Designing a nanobody against a Demequina leucine-rich repeat variant

The target is a leucine-rich repeat variant protein from Demequina, with this sequence: MLNESRPGAPGPLDPSLSDNDLAQLARSDEAKVRAGAAAHPNTPLTLILKLARDEANSVRAGVARNPRRDIPEEVFRELASDKAPDVVFALIANDAVPDSVIARVMRGKHKDAIGPAKARLAKKGGGMTGLLGALRS

The site of interest spans several helices and nearby loops in the first half of that chain. The binder is a 117-residue nanobody (VHH) that starts as: DVQLVESGGGVVQPGGSLRLSCVASGYTVSDLINGWYRQAPGKEREKVAHILSSTLIRYADSAKGRFTISRDESKNTVYLQMNSLRPEDTAAYYCRAYDLFTARSYWGQGTLVTVSS

Backbone model:
């Protein structure tokens, strides 16, 4: 059994972080704090849209790594063209980001992201490996 | 791995003071949200105080004006200064580190505070 429900392990979602708390963190003068809000799964979508265009690379990377499944694809598509490589790499590492967005990264300006993007697409079964797995089942 | 170790609990008379410490390892205290919770016998665990950011600190109504949460980055330690203690403050006190990215909490094992005459 994992220790996540005991001392030293993660508990249930924190009820002390309300929408108001997240909104205040999203408006912080500190980019590190805004980046935390950007990455948080419960941050309201209206704030995510704002943070996706934040001046700080780290904040936009926070949106790119956000694990929510309901962030509109066009938010991630815009981030796929981001000038900061950290944002693009955060997209590649985020399982919630659709393959179509990852494919867009491969055609973008960050050539060092092409290898990782290809590896991710191959892993998710978007090519021959995925077809072979389906045939075996 | 993230670990949190509380200390500083004990037995104190009403009106007294205690300072709890939570030494963190496996992360830097400024990278996660730091907080203190408590659980009295037969009651649910409740929030006492959080450092949400360097400029945003929240207290439970029962703690306001009596308790102060702080952190010392050089010692990677979070503190709870408890003043004007009352019998109803008797509880196990737990420190918590909360990761905004994953929405996961890490908890210490607790330190017992007993306020009695």
């Amino acid at each position: 059994m994992l220790n996540e429900s005991r001392p030293g392990a993660p508990g249930p979602l924190d009820p002390s972080l309300s929408d108001n708390d997240l909104a205040q963190l999203a408006r912080s003068d500190e980019a590190k704090v805004r980046a935390g809000a950007a990455a948080h799964p419960n941050t309201p979508l209206t704030l995510i849209l704002k943070l996706a265009r934040d001046e700080a690379n780290s904040v936009r990377a926070g949106v790119a790594r956000n694990p929510r499944r309901d962030i509109p694809e066009e938010v991630f598509r815009e981030l796929a063209s981001d000038k900061a490589p950290d944002v693009v790499f955060a997209l590649i590492a985020n399982d919630a980001v659709p393959d179509s967005v990852i494919a867009r990264v491969m055609r973008g300006k960050h050539k060092d992201a092409i290898g990782p993007a290809k590896a991710r697409l191959a892993k998710k079964g978007g090519g021959m490996t995925g077809l072979l797995g389906a045939l075996r089942s | 791995d993230v670990q949190l170790v509380e200390s500083g609990g004990g037995v104190v008379q009403p009106g007294g003071s205690l300072r709890l410490s939570c030494v963190a390892s496996g992360y830097t205290v400024s990278d996660l949200i730091n907080g203190w919770y408590r659980q009295a016998p037969g009651k649910e665990r409740e929030k006492v105080a959080h450092i949400l950011s360097s400029t945003l600190i929240r207290y439970a109504d029962s703690a306001k004006g009596r308790f102060t949460i702080s952190r010392d980055e050089s010692k990677n330690t979070v503190y709870l200064q408890m003043n004007s203690l009352r019998p109803e403050d008797t509880a196990a006190y737990y420190c918590r580190a909360y990761d905004l990215f994953t929405a996961r909490s890490y908890w210490g094992q607790g330190t017992l505070v007993t306020v009695s005459s």

Structures and outcomes here are all computed, and none comes from an experiment. Numbering is sequential along each chain and follows no antibody scheme. Residues belong to the binder unless marked as the target's. Each step modifies the best design so far and is compared with it.

Q: Step 1 makes Y98L + L100I + F101Y in CDR3, the third binding loop. The starting design has no reliable placement on the target, so its contacts are unknown. What happens?

A: The combination is predicted to be harmful and is dropped. The placement stays uncertain, leaving no contacts to explain why.

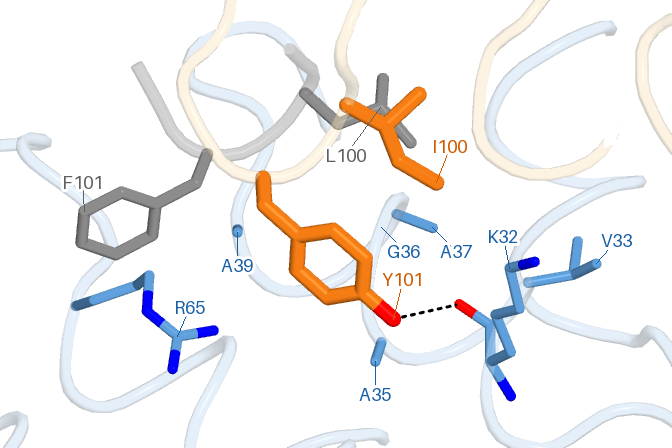
L100I and F101Y with target A35, G36 and R65, showing old side chains in gray, new ones in orange and target residues in blue. Only one of the repeated predictions is pictured each time, with dashes for its possible hydrogen bonds; a bond that most other predictions lack is treated as absent in the text.

Q: Step 2 tries Y98G + L100F + S105D on the same starting loop, removing one ring and adding another along with a negative charge. How does it fare?

A: This set is also predicted to be harmful. Neither version docks convincingly, so the cause is unclear, and the starting design stays.

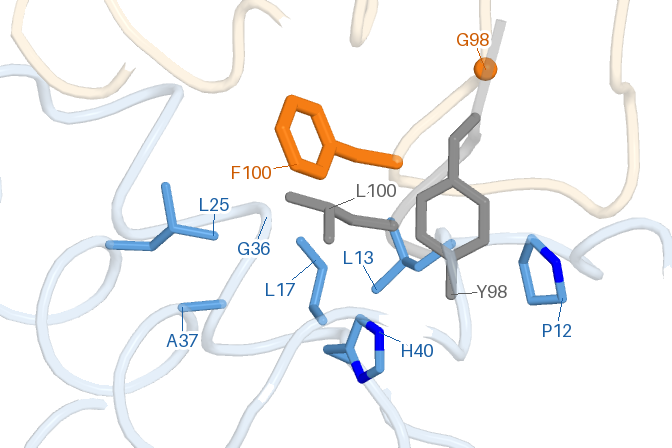
L100F and Y98G with target L17, G36 and H40.

Q: Step 3 makes F101Y + R104E + S105I, again with no known contacts to go on. What is the effect?

A: These mutations are predicted to be helpful and are carried forward. A credible interface appears, with Y101 lying against target A35, G36, A39, G62 and R65 and making a backbone hydrogen bond to that arginine. The small alanines and glycines probably leave room for a flat ring. E104 has no consistent partner, and I105 only grazes target A9 and P12. The credit belongs to the group.

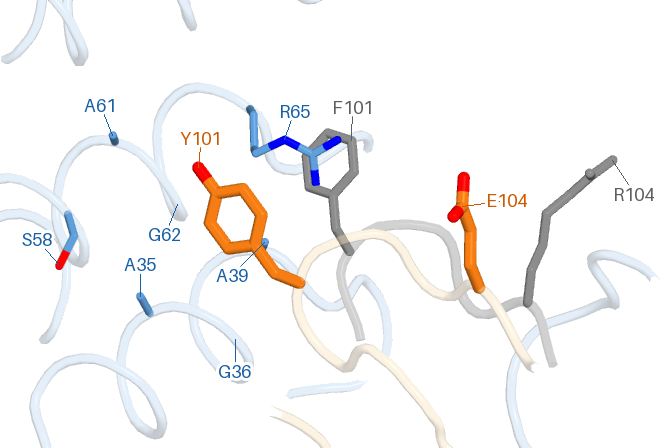
F101Y and R104E with target A35, A39, G62 and R65.

Q: Step 4 makes N34T in CDR1, where N34 has no lasting contact with the target. Does it matter?

A: It is predicted to be helpful and is kept. T34 also lacks a regular partner, so contacts do not explain the gain. The branched threonine might steady the neighboring loop.

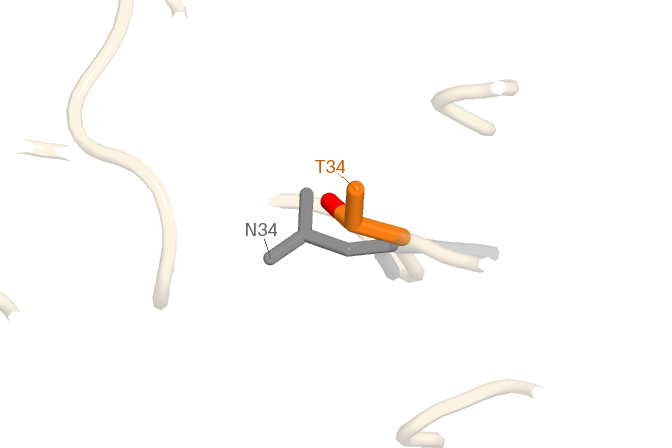
N34T, with no target residue close enough to draw.

Q: Step 5 tries Y98R + Y101R + E104Y. Y98 rests on target D14 and L17 and hydrogen bonds to the target's D14 backbone and H40. Y101 covers the alanine and glycine patch, while E104 brushes target G8, A9 and P10. What follows?

A: The result is predicted to be very harmful, and the binder loses its defined position. Two flexible, positive arginines may be poor substitutes for the tyrosine rings, although E104Y could contribute.

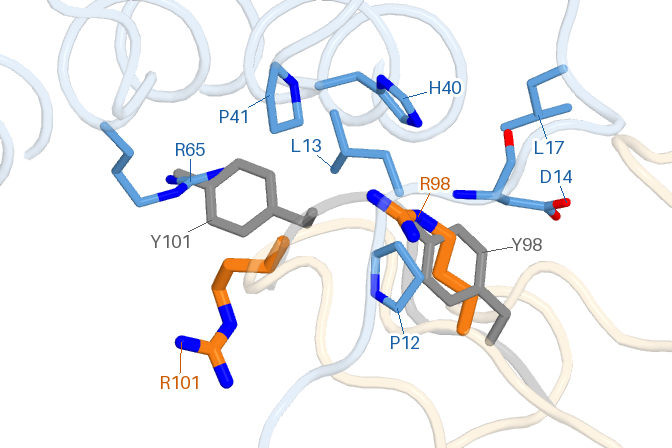
Y98R and Y101R with target D14, L17, H40 and R65.

Q: Step 6 makes R58L + Y98K + E104I. R58, in CDR2, forms a salt bridge with target D21, while Y98 and E104 sit as just described. How does this compare?

A: It is predicted to be strongly harmful, leaving no dependable model of the complex. Losing both the charge pairing and the ring against target L17 is a plausible cause.

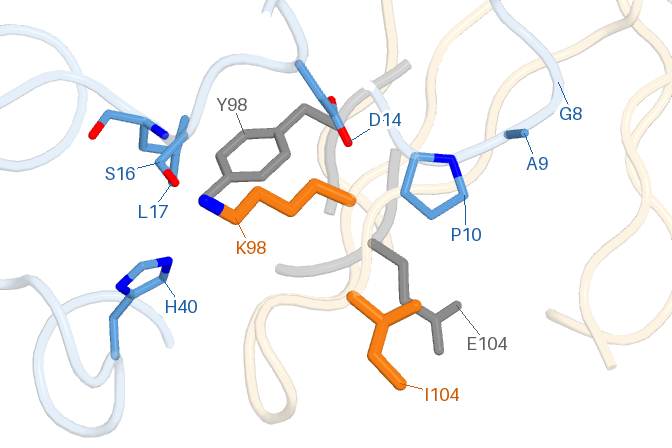
Y98K and E104I with target A9, D14, L17 and H40.

Q: Step 7 introduces two rings with R58F + T102Y. R58 pairs with target D21, and T102 only skims target R65. What do the rings do?

A: Together they are predicted to be very harmful, and the docking becomes uncertain. Phenylalanine cannot form a salt bridge, and tyrosine may crowd CDR3, but this step cannot separate those explanations.

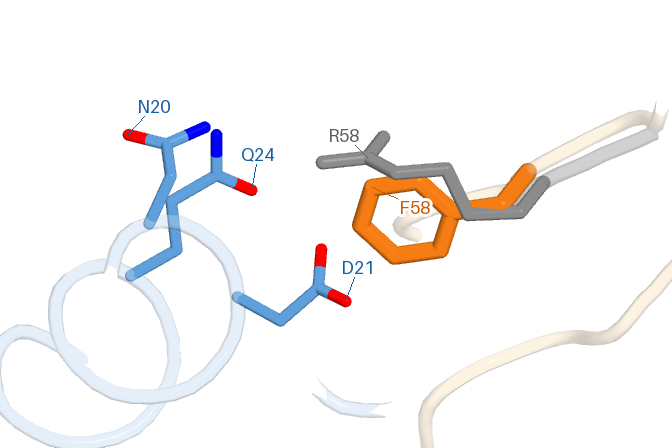
R58F with target N20, D21 and Q24.

Q: Step 8 tries I33V + Y101L + I105T. I33 leans on target L17, Y101 covers the patch beside target R65, and I105 lightly meets target R6, P7 and A9. What comes of these smaller side chains?

A: The trio is predicted to be severely harmful. No trustworthy placement remains, possibly because nonpolar surface shrinks in several places at once.

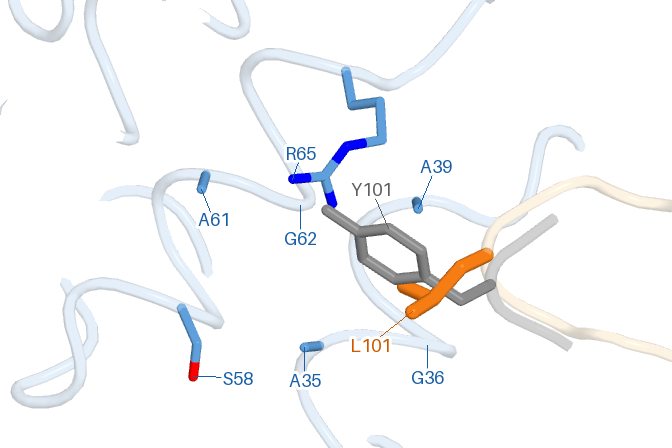
Y101L with target A35, A39, G62 and R65.

Q: Step 9 restores the starting serine with I105S. The isoleucine makes only glancing contact with target R6, P7 and A9. What is the outcome?

A: The reversal is predicted to be harmful, so I105 stays. S105 grazes target S5, and K47 gains contact with target S16. These contacts do not explain the decline, but the isolated mutation suggests that isoleucine contributes to the gain in step 3.

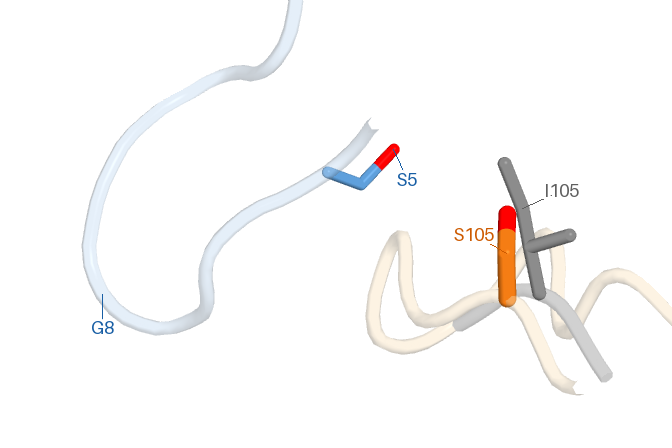
I105S with target S5 and G8.

Q: Step 10 makes Y101R alone, replacing the ring that lies on target A35, G36, A39, G62 and R65. How does arginine do?

A: Arginine is predicted to be harmful here. R101 sits close to the likewise positive target R65, the binder shifts, and D31 loses its contact with target K32. Charge repulsion and lost ring packing are likely reasons.

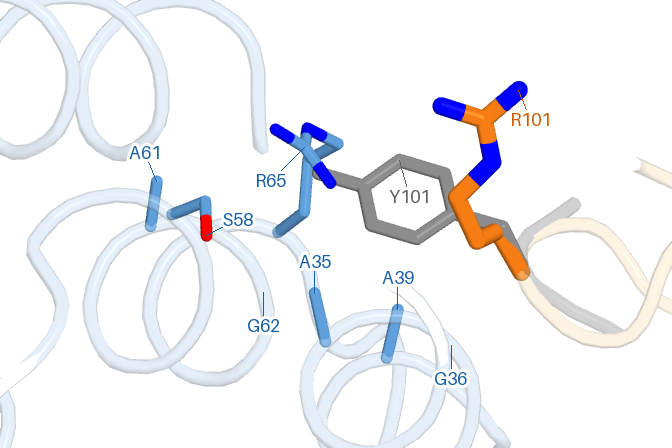
Y101R with target A35, A39, G62 and R65.

Q: Step 11 tries I33K + A103V, where I33 touches target L17 and A103 rests on target P12. What results?

A: This pair is predicted to be very harmful, with no clear binding arrangement. A charged lysine probably suits the leucine poorly, and valine may be too bulky beside the proline.

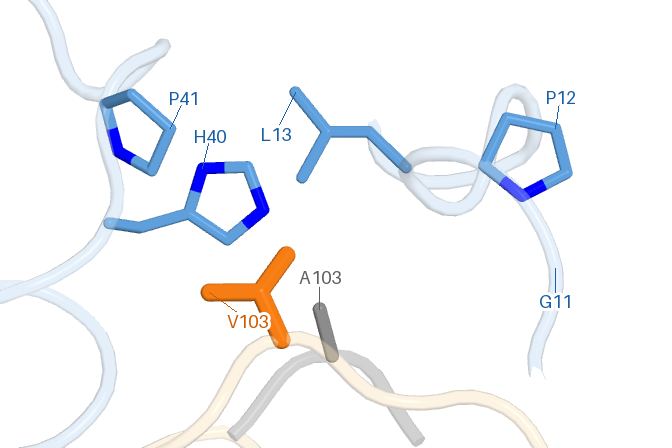
A103V with target P12, L13 and H40.

Q: Step 12 makes L52F + Y101F. L52 sits against target L17 and D21, and Y101 occupies its patch by target R65. How do the phenylalanines fare?

A: They are predicted to be strongly harmful, and the binder can no longer be placed reliably. Extra bulk at 52 or the missing hydroxyl at 101 could be responsible.

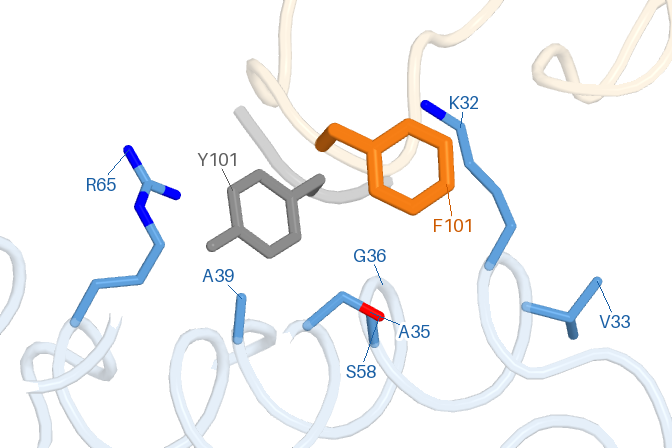
Y101F, with the variant laid onto the earlier design's pose, and target A35, G36 and R65.

Q: Step 13 tries I33L + A103G + I105S. I33 and A103 meet target L17 and P12 respectively, and I105 brushes the start of the target chain. What is the verdict?

A: The set is predicted to be very harmful, and its interface is unresolved. I105S is unfavorable alone, and a reshaped side chain at 33 or a looser loop may add to the cost. The step 4 design remains the best design so far.

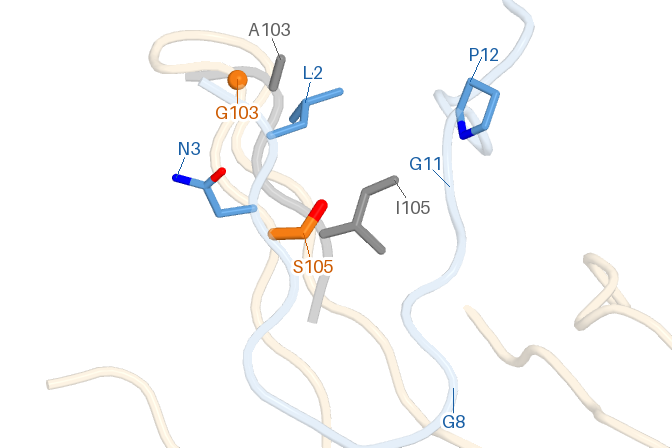
I105S and A103G with target G8, G11 and P12.

Q: Step 14 makes D31Q + L32P in CDR1. D31 lies against target K32, while L32 has no persistent target contact. What happens?

A: The pair is predicted to be very helpful and is carried forward. Q31 keeps the packing on target K32, and their backbones now share a hydrogen bond. S30 gains contact with target A35, although Y101 loses target G36 and framework E73 comes near the likewise negative target E30. P32 has no steady partner but may stiffen the loop in a useful shape. Neither mutation is tested alone.

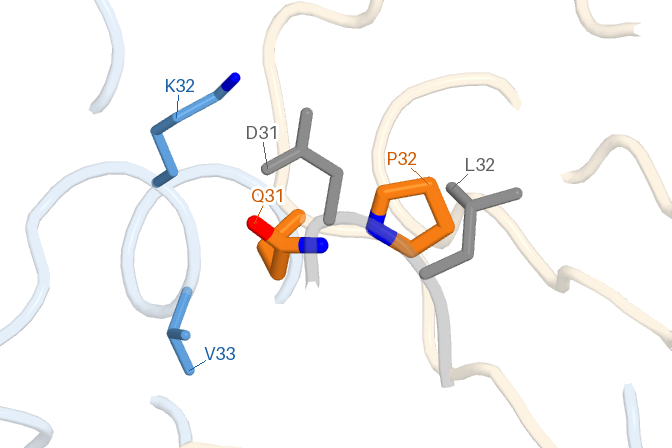
D31Q and L32P with target K32 and V33.

Q: Step 15 tries Y98G + Y101L. Y98 now rests on target D14 and L17. Y101 meets target A35, A39, A61, G62 and R65 and retains its backbone hydrogen bond. How does the design respond?

A: The change is predicted to be severely harmful and is discarded. No convincing complex remains, suggesting that the revised CDR1 cannot make up for losing both rings.

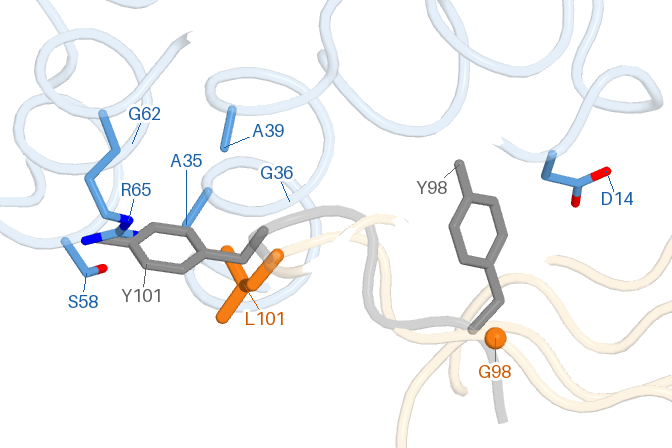
Y101L and Y98G with target D14, A35, G62 and R65.

The overall best design comes from step 14 and carries D31Q + L32P + N34T + F101Y + R104E + S105I. It is predicted to be far better than the start and has a confidently modelled interface. Its sequence is: DVQLVESGGGVVQPGGSLRLSCVASGYTVSQPITGWYRQAPGKEREKVAHILSSTLIRYADSAKGRFTISRDESKNTVYLQMNSLRPEDTAAYYCRAYDLYTAEIYWGQGTLVTVSS

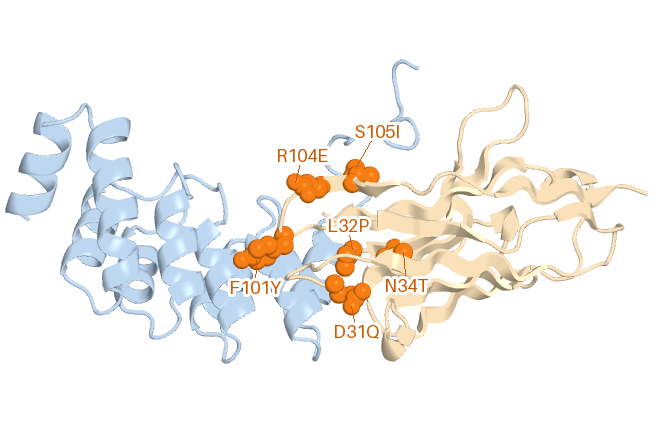
The final complex, with the target pale blue, the binder pale orange and side chains that differ from the start as orange spheres.

Against this target, the predictions favor a nonpolar center with polar partners around it. I33, L52, Y98 and L100 gather on target L17, with L100 also reaching target G36 and H40. Tyrosine is the favored residue at 101, over the small helical residues beside target R65. Positive R58 and R96 pair with target D21 and D14 respectively. T28 and Q31 make backbone hydrogen bonds to target K32, and glutamine at 31 is favored together with proline at 32. In CDR2, S54 hydrogen bonds to target E30, while S53 and L56 rest on target V33 and Q24.

The predictions also favor T34 and I105, despite their having little or no direct contact. They argue against a positive charge at 101 and, on evidence from combined mutations only, against removing the ring at 98, giving up the salt bridge at 58, or reshaping the side chains around target L17.